# Substitutions in a minibinder against a cytidyltransferase-like protein

The starting design is a helical minibinder of 82 residues, modelled against a cytidyltransferase-like domain-containing protein from the Patescibacteria group. Structures and the effects of each sequence change are inferred by computation, not measured.

Target: MKTVMVFGTFDGIHEGHRAMLKEARSLGDRLIVVVAQDHIIEHIKGELPRVNLLKRFEHLQRKDYVDEVVIGDSELGVWHIVRSRKPNLIAVGHDQQALHENLLDHYGELGCRPELVLLSHYEVSKERTYPRY

Starting design: GPDVDLSNASPEEKHEIEQQAANFVVKYRRLLEEGELDFDDEEFLRQLFYHYAILENYPDVFGESLSETLREIYERYQEAQQ

Computed backbone of the complex, before any changes:
């Protein structure tokens, strides 16, 4: 069983998110989506998400290509969810360079050795009301 | 209280409890909305009382939206008991 993990805010799920999640799912047998907590999003983006955590969690659970949704850690850089779930692969979005770098900085502390794979570029139009990531 | 003591729980343990509560409320709110929730189901009652005791005694474990939804389910259970 090859488990893939992906991280994100998913503050409104649009076509780009769906394509990214389907690509991540295709890399393995089971996809775990880690959804960021509201206060983490506020810290990173300077504002609360438009869609609260529970709704984002539920929306993701309804996707046929998502096998499990988990709430992200309450603190950046802790990587507890990775240590506890021990995924075989972490799919990293093209716009997640800071996450990728922090994960590499803590790689020896994960207690597992997930393969890191860069996902294809999926674009979000700034002219629409879609949430920024 | 009702056999829930988190005074020594680690942040990781509280996070897992929050995860379990989110799964519980999403499942049973859906059943409630569909008119399919069995208020006498033992598993439902066990989880409801466990998570509601946490909400009452440790209000910082759950976020606002999770707390609000759990209260809604509990209120509908109480209405069903009249």
């Amino acid at each position: 069983m090859k488990t893939v993990m992906v991280f994100g805010t998913f503050d409104g799920i649009h076509e780009g998110h769906r394509a990214m999640l389907k690509e991540a799912r295709s890399l393995g047998d089971r996809l775990i989506v880690v959804v960021a907590q509201d206060h983490i999003i506020e810290h990173i983006k300077g504002e609360l998400p438009r869609v609260n955590l529970l709704k984002r969690f539920e929306h993701l659970q309804r996707k046929d290509y998502v096998d499990e949704v988990v709430i992200g850690d309450s603190e950046l850089g802790v990587w507890h969810i990775v240590r506890s779930r021990k995924p075989n692969l972490i799919a990293v979005g093209h716009d997640q360079q800071a996450l990728h770098e922090n994960l590499l900085d803590h790689y020896g502390e994960l207690g597992c050795r997930p393969e890191l794979v860069l996902l294809s570029h999926y674009e979000v139009s700034k002219e629409r009301t879609y949430p920024r990531y | 209280g009702p056999d829930v003591d988190l005074s020594n729980a680690s942040p990781e343990e509280k996070h897992e409890i929050e995860q379990q509560a989110a799964n519980f409320v999403v499942k049973y709110r859906r059943l409630l909305e569909e008119g399919e929730l069995d208020f006498d189901d033992e598993e439902f009652l066990r989880q409801l009382f466990y998570h509601y005791a946490i909400l009452e005694n440790y209000p910082d474990v759950f976020g606002e939206s999770l707390s609000e939804t759990l209260r809604e389910i509990y209120e509908r259970y109480q209405e069903a008991q009249q």

The binder's first helix runs from target His80, past the strand around Ile71, to the helix bearing Leu54, Phe57 and Gln61. Its third helix meets target Asn52 and Leu54. Each mutant is built on the running best, initially this design, and compared with it. Substitutions are always in the binder.

## Ala22→Trp, Asn23→Tyr

Both original residues rest on target Phe57, and Asn23 hydrogen-bonds to target Gln61. The mutant is a poorer predicted binder. Trp22 reaches target Leu53, Leu54 and Ile71, and Tyr23 trades the Gln61 bond for one to target Val69's backbone. Binder His15, Glu18 and Gln19 lose strand contacts, suggesting that the bulky rings displace the helix.

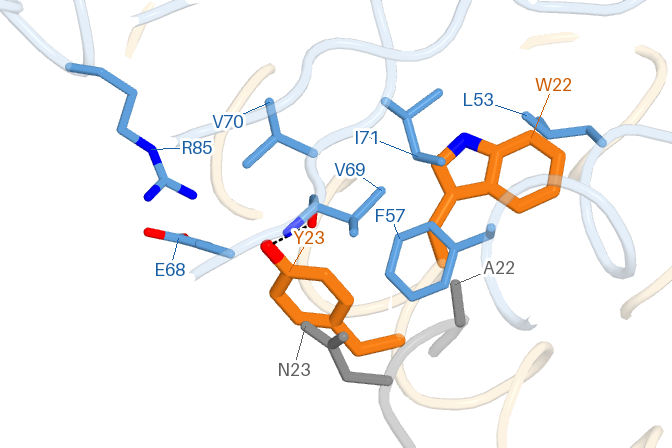
Ala22→Trp and Asn23→Tyr near target Phe57 and Ile71, with old side chains gray, new ones orange and target residues blue. In every panel, a dashed line is a polar contact in that particular model; the discussion ignores those that don't recur across predictions.

## Ala22→Leu, Val26→Ser

Ala22 touches target Phe57, while Val26 sits against target Leu54, Phe57 and Glu58. Predicted binding weakens. Leu22 adds Leu54, but Ser26 keeps only Phe57 and bonds to target Gln61, as binder Asn23 loses its contacts. A small polar residue probably covers this largely hydrophobic patch less well.

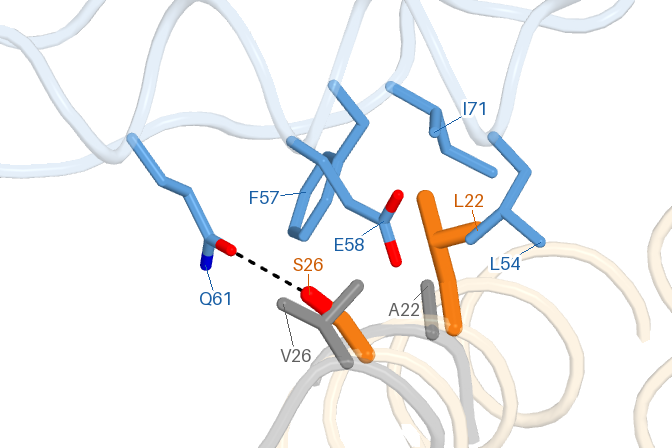
Ala22→Leu and Val26→Ser beside target Leu54, Phe57 and Gln61.

## His15→Phe, Arg29→Asn, Ser65→Glu

His15 hydrogen-bonds to the backbone of target Ile71 and Gly72, Arg29 has no lasting contact, and Ser65 touches target Asn52. This is a better predicted binder and becomes the running best. Phe15 lies against target Asp73 and Ile81, and Glu65 against target Leu53, though near the like-charged Asp38. Binder Glu16 gains a bond to target Ser84, and binder Glu33 a salt bridge to target Lys55. Covering Ile81 may help, but no substitution is isolated.

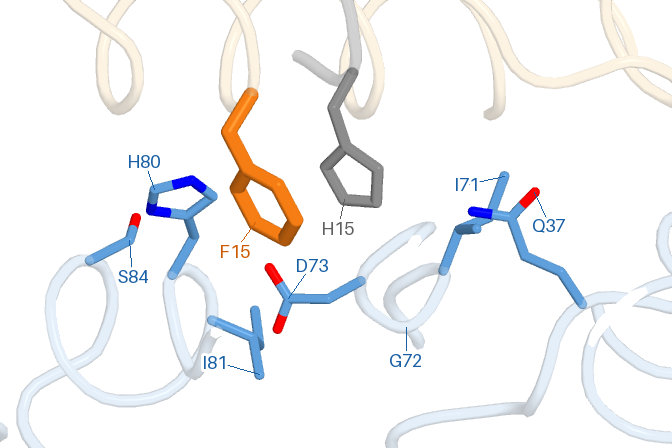
His15→Phe among target Ile71, Asp73 and Ile81.

## Glu18→Asn, Val26→Leu

Glu18 grazes target Gln37 and Ile71, and Val26 rests on target Leu54, Phe57 and Glu58. The result is a far poorer predicted binder, with no reliable placement on the target. Leucine may fit position 26 badly, but no contacts are available to show it.

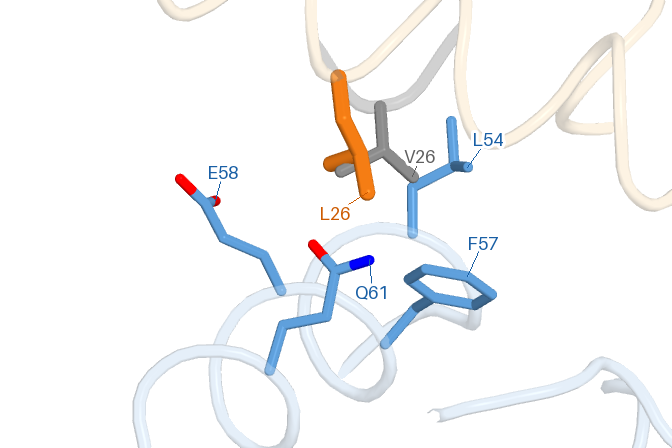
Val26→Leu with target Leu54, Phe57 and Glu58.

## Phe15→His, Ile54→Thr

Phe15 contacts target Asp73 and Ile81, while binder Ile54 lies away from the interface. The pair makes a poorer predicted binder. His15 returns to target Ile71, and the links to target Ser84 and Lys55 disappear. This fits a hydrophobic preference at position 15, although Thr54 could also unsettle the binder's fold.

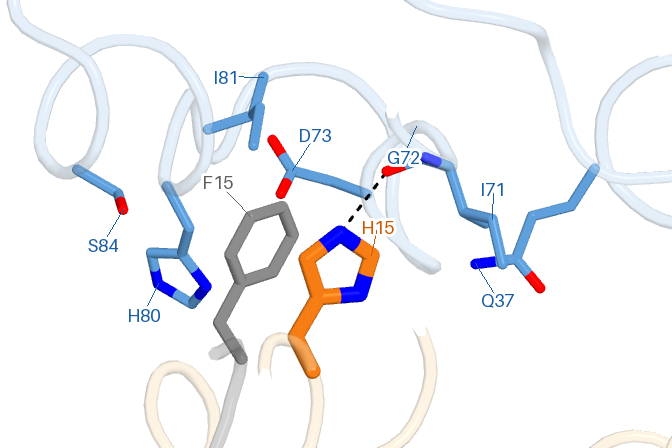
Phe15→His near target Ile71, Asp73 and Ile81.

## Gly63→Asn, Glu68→Ser

Neither loop residue Gly63 nor third-helix Glu68 has a steady target partner. Predicted binding improves, and both substitutions carry forward. Asn63 only brushes target Gln37, Leu53 and Ile71, and Ser68 makes no lasting contact, so the contacts leave the gain unexplained.

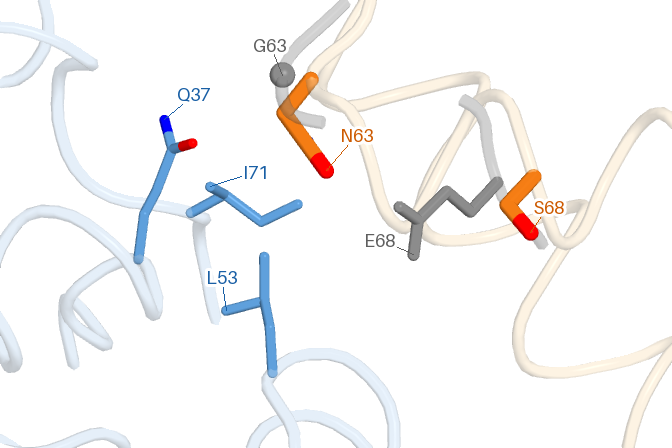
Gly63→Asn and Glu68→Ser, with target Gln37, Leu53 and Ile71.

## Asn23→Ser, Glu33→Asp, Leu66→Trp

Asn23 contacts target Phe57 and Gln61, Glu33 pairs with target Lys55, and Leu66 skims target Leu54. A much poorer predicted binder results. Ser23 loses the Gln61 bond, and Asp33 switches to target Arg62. Trp66 reaches target Leu53, Leu54 and Ile71, but binder Pro11, Ala22 and Thr69 lose contacts, so the ring may act as a wedge.

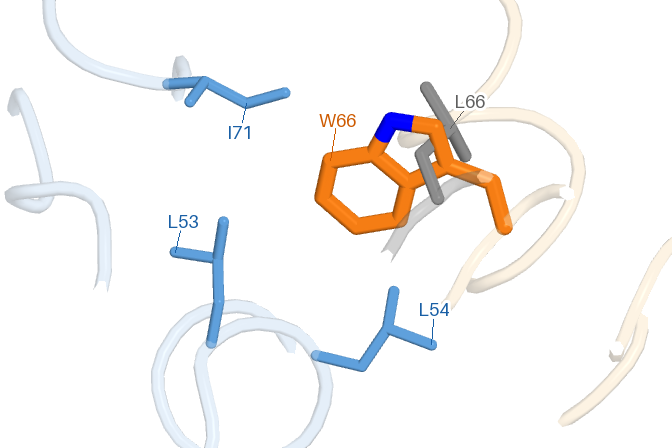
Leu66→Trp against target Leu53, Leu54 and Ile71.

## Asn23→His, Ser67→Ile

Asn23 lies on target Phe57 and bonds to target Gln61, whereas Ser67 has no steady partner. This mutant is a far poorer predicted binder. His23 keeps only Phe57, and Ile67 stays off the target. The salt bridges from binder Glu12 to target Arg83 and from binder Glu33 to target Lys55 vanish, perhaps because the ring shifts the helix.

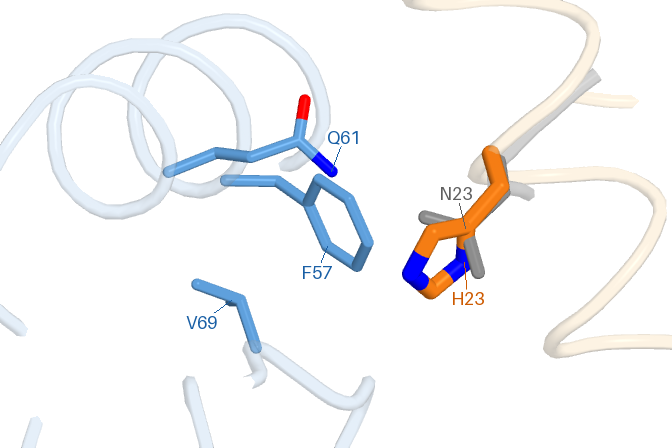
Asn23→His beside target Phe57 and Gln61.

## Glu16→Ile, Gln19→Phe

Glu16 hydrogen-bonds to target Ser84 and forms a salt bridge with target Arg85. Gln19 lies along target Val70 and Ile71, bonding to the latter's backbone. Predicted binding falls sharply, and no dependable complex emerges. Neither new side chain can make those polar bonds, a plausible cause.

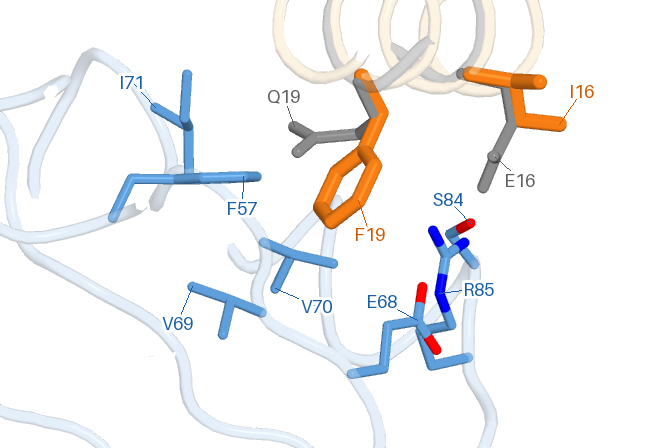
Glu16→Ile and Gln19→Phe laid onto the earlier design's pose, near target Val70, Ile71, Ser84 and Arg85.

## Glu16→Thr, Thr69→Val

Glu16 engages target Ser84 and Arg85, and Thr69 touches target Leu54. Together the changes give a much poorer predicted binder. Val69 keeps Leu54, but Thr16 finds no partner and binder Pro11 leaves target His80. Threonine is probably too short, and lacks the charge, to hold Arg85.

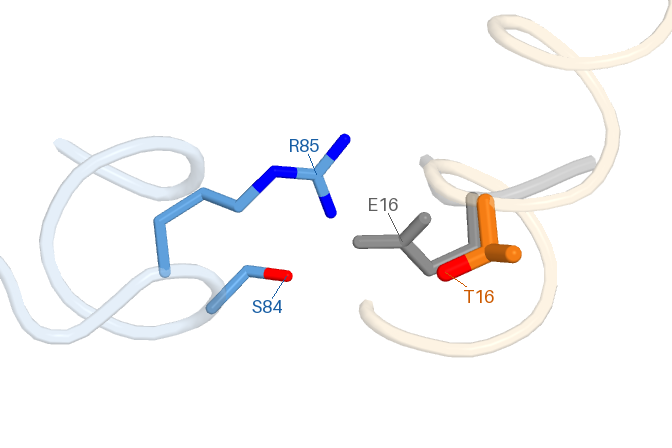
Glu16→Thr with target Ser84 and Arg85.

## Glu16→Lys, Glu33→Leu

The two glutamates pair with target Arg85 and Lys55, respectively. The mutant is a far poorer predicted binder. Neither replacement holds a target contact, and binder Pro11 again leaves target His80. Both salt bridges are gone, and Lys16 probably also repels Arg85.

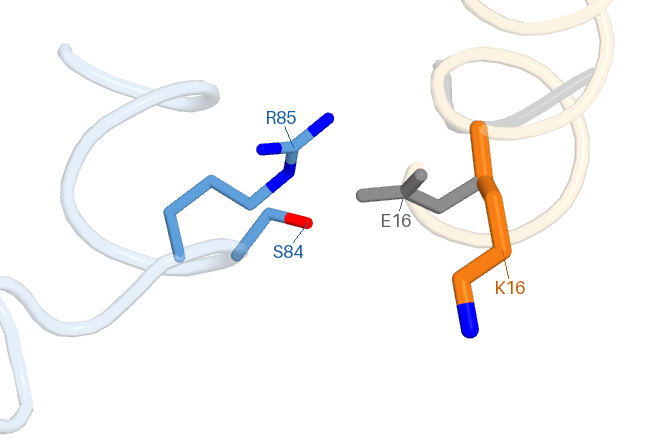
Glu16→Lys near target Ser84 and Arg85.

## Glu12→Ala, Val25→Leu, Glu65→Gln

Glu12 pairs with target Arg83, and Val25 grazes target Leu54. Glu65 bonds to target Asn52 and lies on Leu53 and Leu54, near Asp38. The outcome is a poorer predicted binder. Leu25 settles on Leu54 and Gln65 gains backbone bonds, but Ala12 makes no contact and binder Val26 loses Leu54. The missing salt bridge may outweigh the gains.

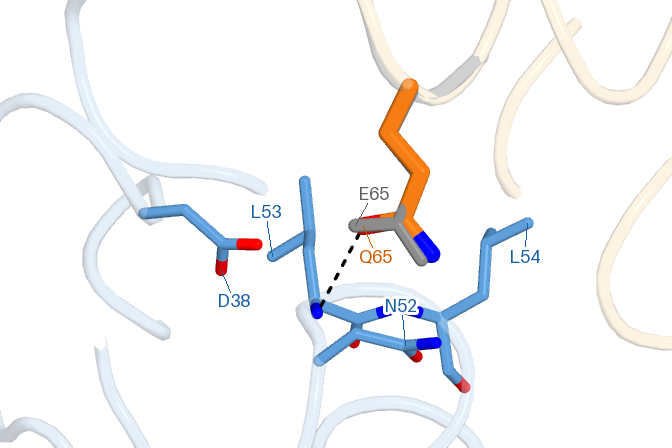
Glu65→Gln among target Asp38, Asn52, Leu53 and Leu54.

## Glu16→Tyr, Glu33→Asn

Glu16 holds target Ser84 and Arg85, and Glu33 holds target Lys55. Predicted binding drops steeply. Neither newcomer finds a steady partner, and binder Pro11 parts from target His80. Polar but neutral groups seem unable to stand in for this pair of acids.

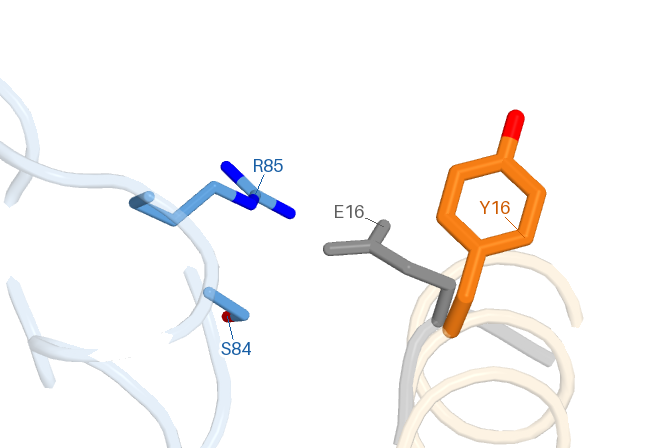
Glu16→Tyr beside target Ser84 and Arg85.

## Glu16→Gln, Glu65→Gln

Glu16 bridges to target Arg85 and bonds to Ser84, while Glu65 caps target Asn52 to Leu54 near Asp38. This is a much poorer predicted binder. Gln65 now hydrogen-bonds to Asp38 and Gln16 to Arg85, but the salt bridge and Ser84 bond are lost. Since glutamine nearly matches glutamate in shape, charge at position 16 likely matters, though Gln65 may share the cost.

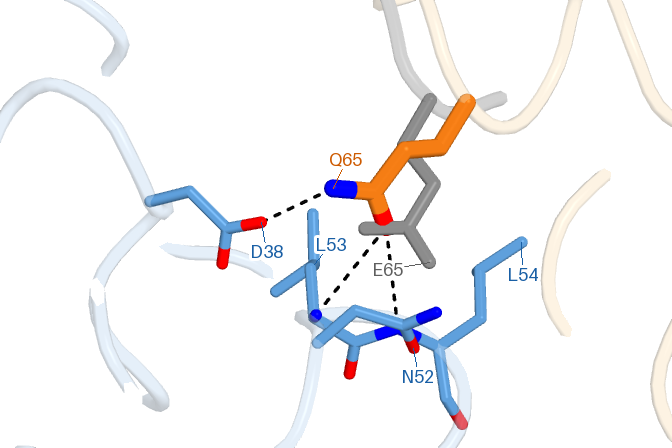
Glu65→Gln with target Asp38, Asn52, Leu53 and Leu54.

## Glu18→Phe, Thr69→Val

Glu18 now has no steady contact, and Thr69 touches target Leu54. The mutant is a better predicted binder and takes over as the running best. Phe18 covers target Gln37 and Ile71, Val69 keeps Leu54, and binder Asn63 bonds to Gln37. Added hydrophobic burial may explain the gain, which comes despite losing the bridge to target Lys55. Val69's earlier appearance in a losing mutant points further suspicion at Thr16.

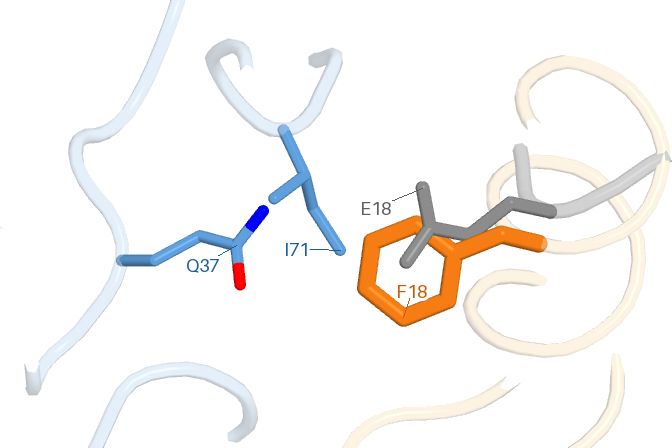
Glu18→Phe against target Gln37 and Ile71.

## Asn23→His, Val69→Thr

Asn23 contacts target Phe57 and Gln61, and Val69 rests on target Leu54. The changes yield a poorer predicted binder. His23 bonds to Gln61 but leaves Phe57, Thr69 lets go of Leu54, and the bonds to target Gln37 and Asn52 disappear. Thinner coverage of the hydrophobic patch is a likely cause.

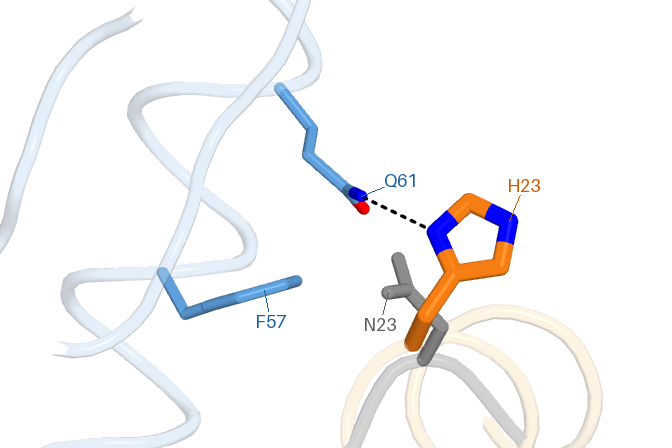
Asn23→His near target Phe57 and Gln61.

## Glu16→Lys, Leu66→Asp

Glu16 pairs with target Arg85, and Leu66 lightly contacts target Leu54. The mutant is a far poorer predicted binder and has no trustworthy docked arrangement. Charge reversal beside Arg85 and an acid beside a leucine could both contribute.

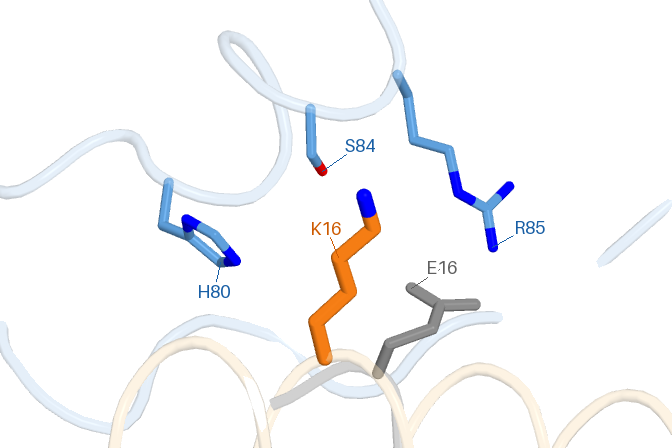
Glu16→Lys with target His80, Ser84 and Arg85.

## Phe15→Val, Ile17→Val

Phe15 spreads over target Gly72, Asp73, His80 and Ile81, while Ile17 has no lasting contact. This is a better predicted binder, and both substitutions are kept. Val15 touches only Ile81, and Val17 stays clear of the target. Binder Glu12 and Glu16 now lie against target Ser84, with Glu16 regaining its hydrogen bond. A smaller hydrophobe may let the helix sit closer.

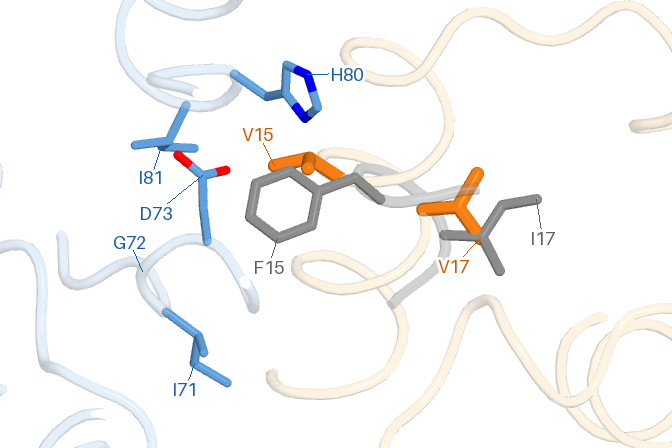
Phe15→Val and Ile17→Val, with target Gly72, Asp73, His80 and Ile81.

## The resulting design

The overall best carries His15→Val, Ile17→Val, Glu18→Phe, Arg29→Asn, Gly63→Asn, Ser65→Glu, Glu68→Ser and Thr69→Val. It is a far better predicted binder than the start, with a confidently modelled interface.

Final design: GPDVDLSNASPEEKVEVFQQAANFVVKYNRLLEEGELDFDDEEFLRQLFYHYAILENYPDVFNEELSSVLREIYERYQEAQQ

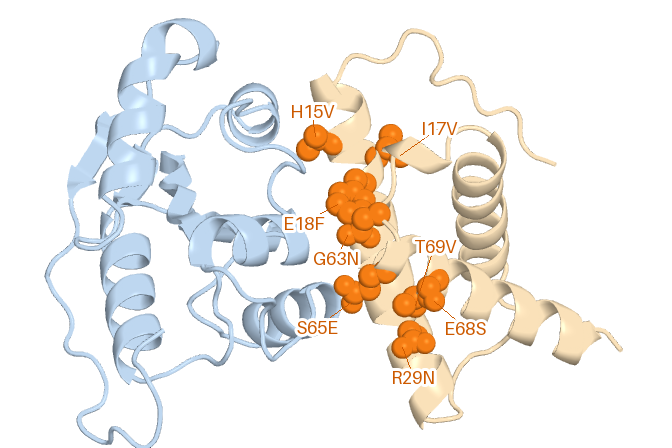
The final complex, target pale blue and binder pale orange, with side chains that differ from the start as orange spheres.

## What this target wants

The predictions favor acids at binder positions 12 and 16, facing target Arg83 and Arg85. Position 16 has the strongest evidence, as every mutant replacing its glutamate fares far worse. Nearby, they favor a hydrophobe at 15 on target Ile81, with valine sufficient, and phenylalanine at 18 on target Ile71. Binder Gln19 supplies a bond to that strand's backbone.

Over target Leu54 and Phe57, the favored residues are compact: binder Ala22, Val26 and Val69, with Asn23 bonding to target Gln61. Binder Asn63 and Glu65 add hydrogen bonds to target Gln37 and Asn52.

The predictions disfavor neutral or positive residues at 16, large rings at 22, 23 and 66, and replacing Val26 with serine or leucine. Because substitutions always come in combination, each preference remains an inference.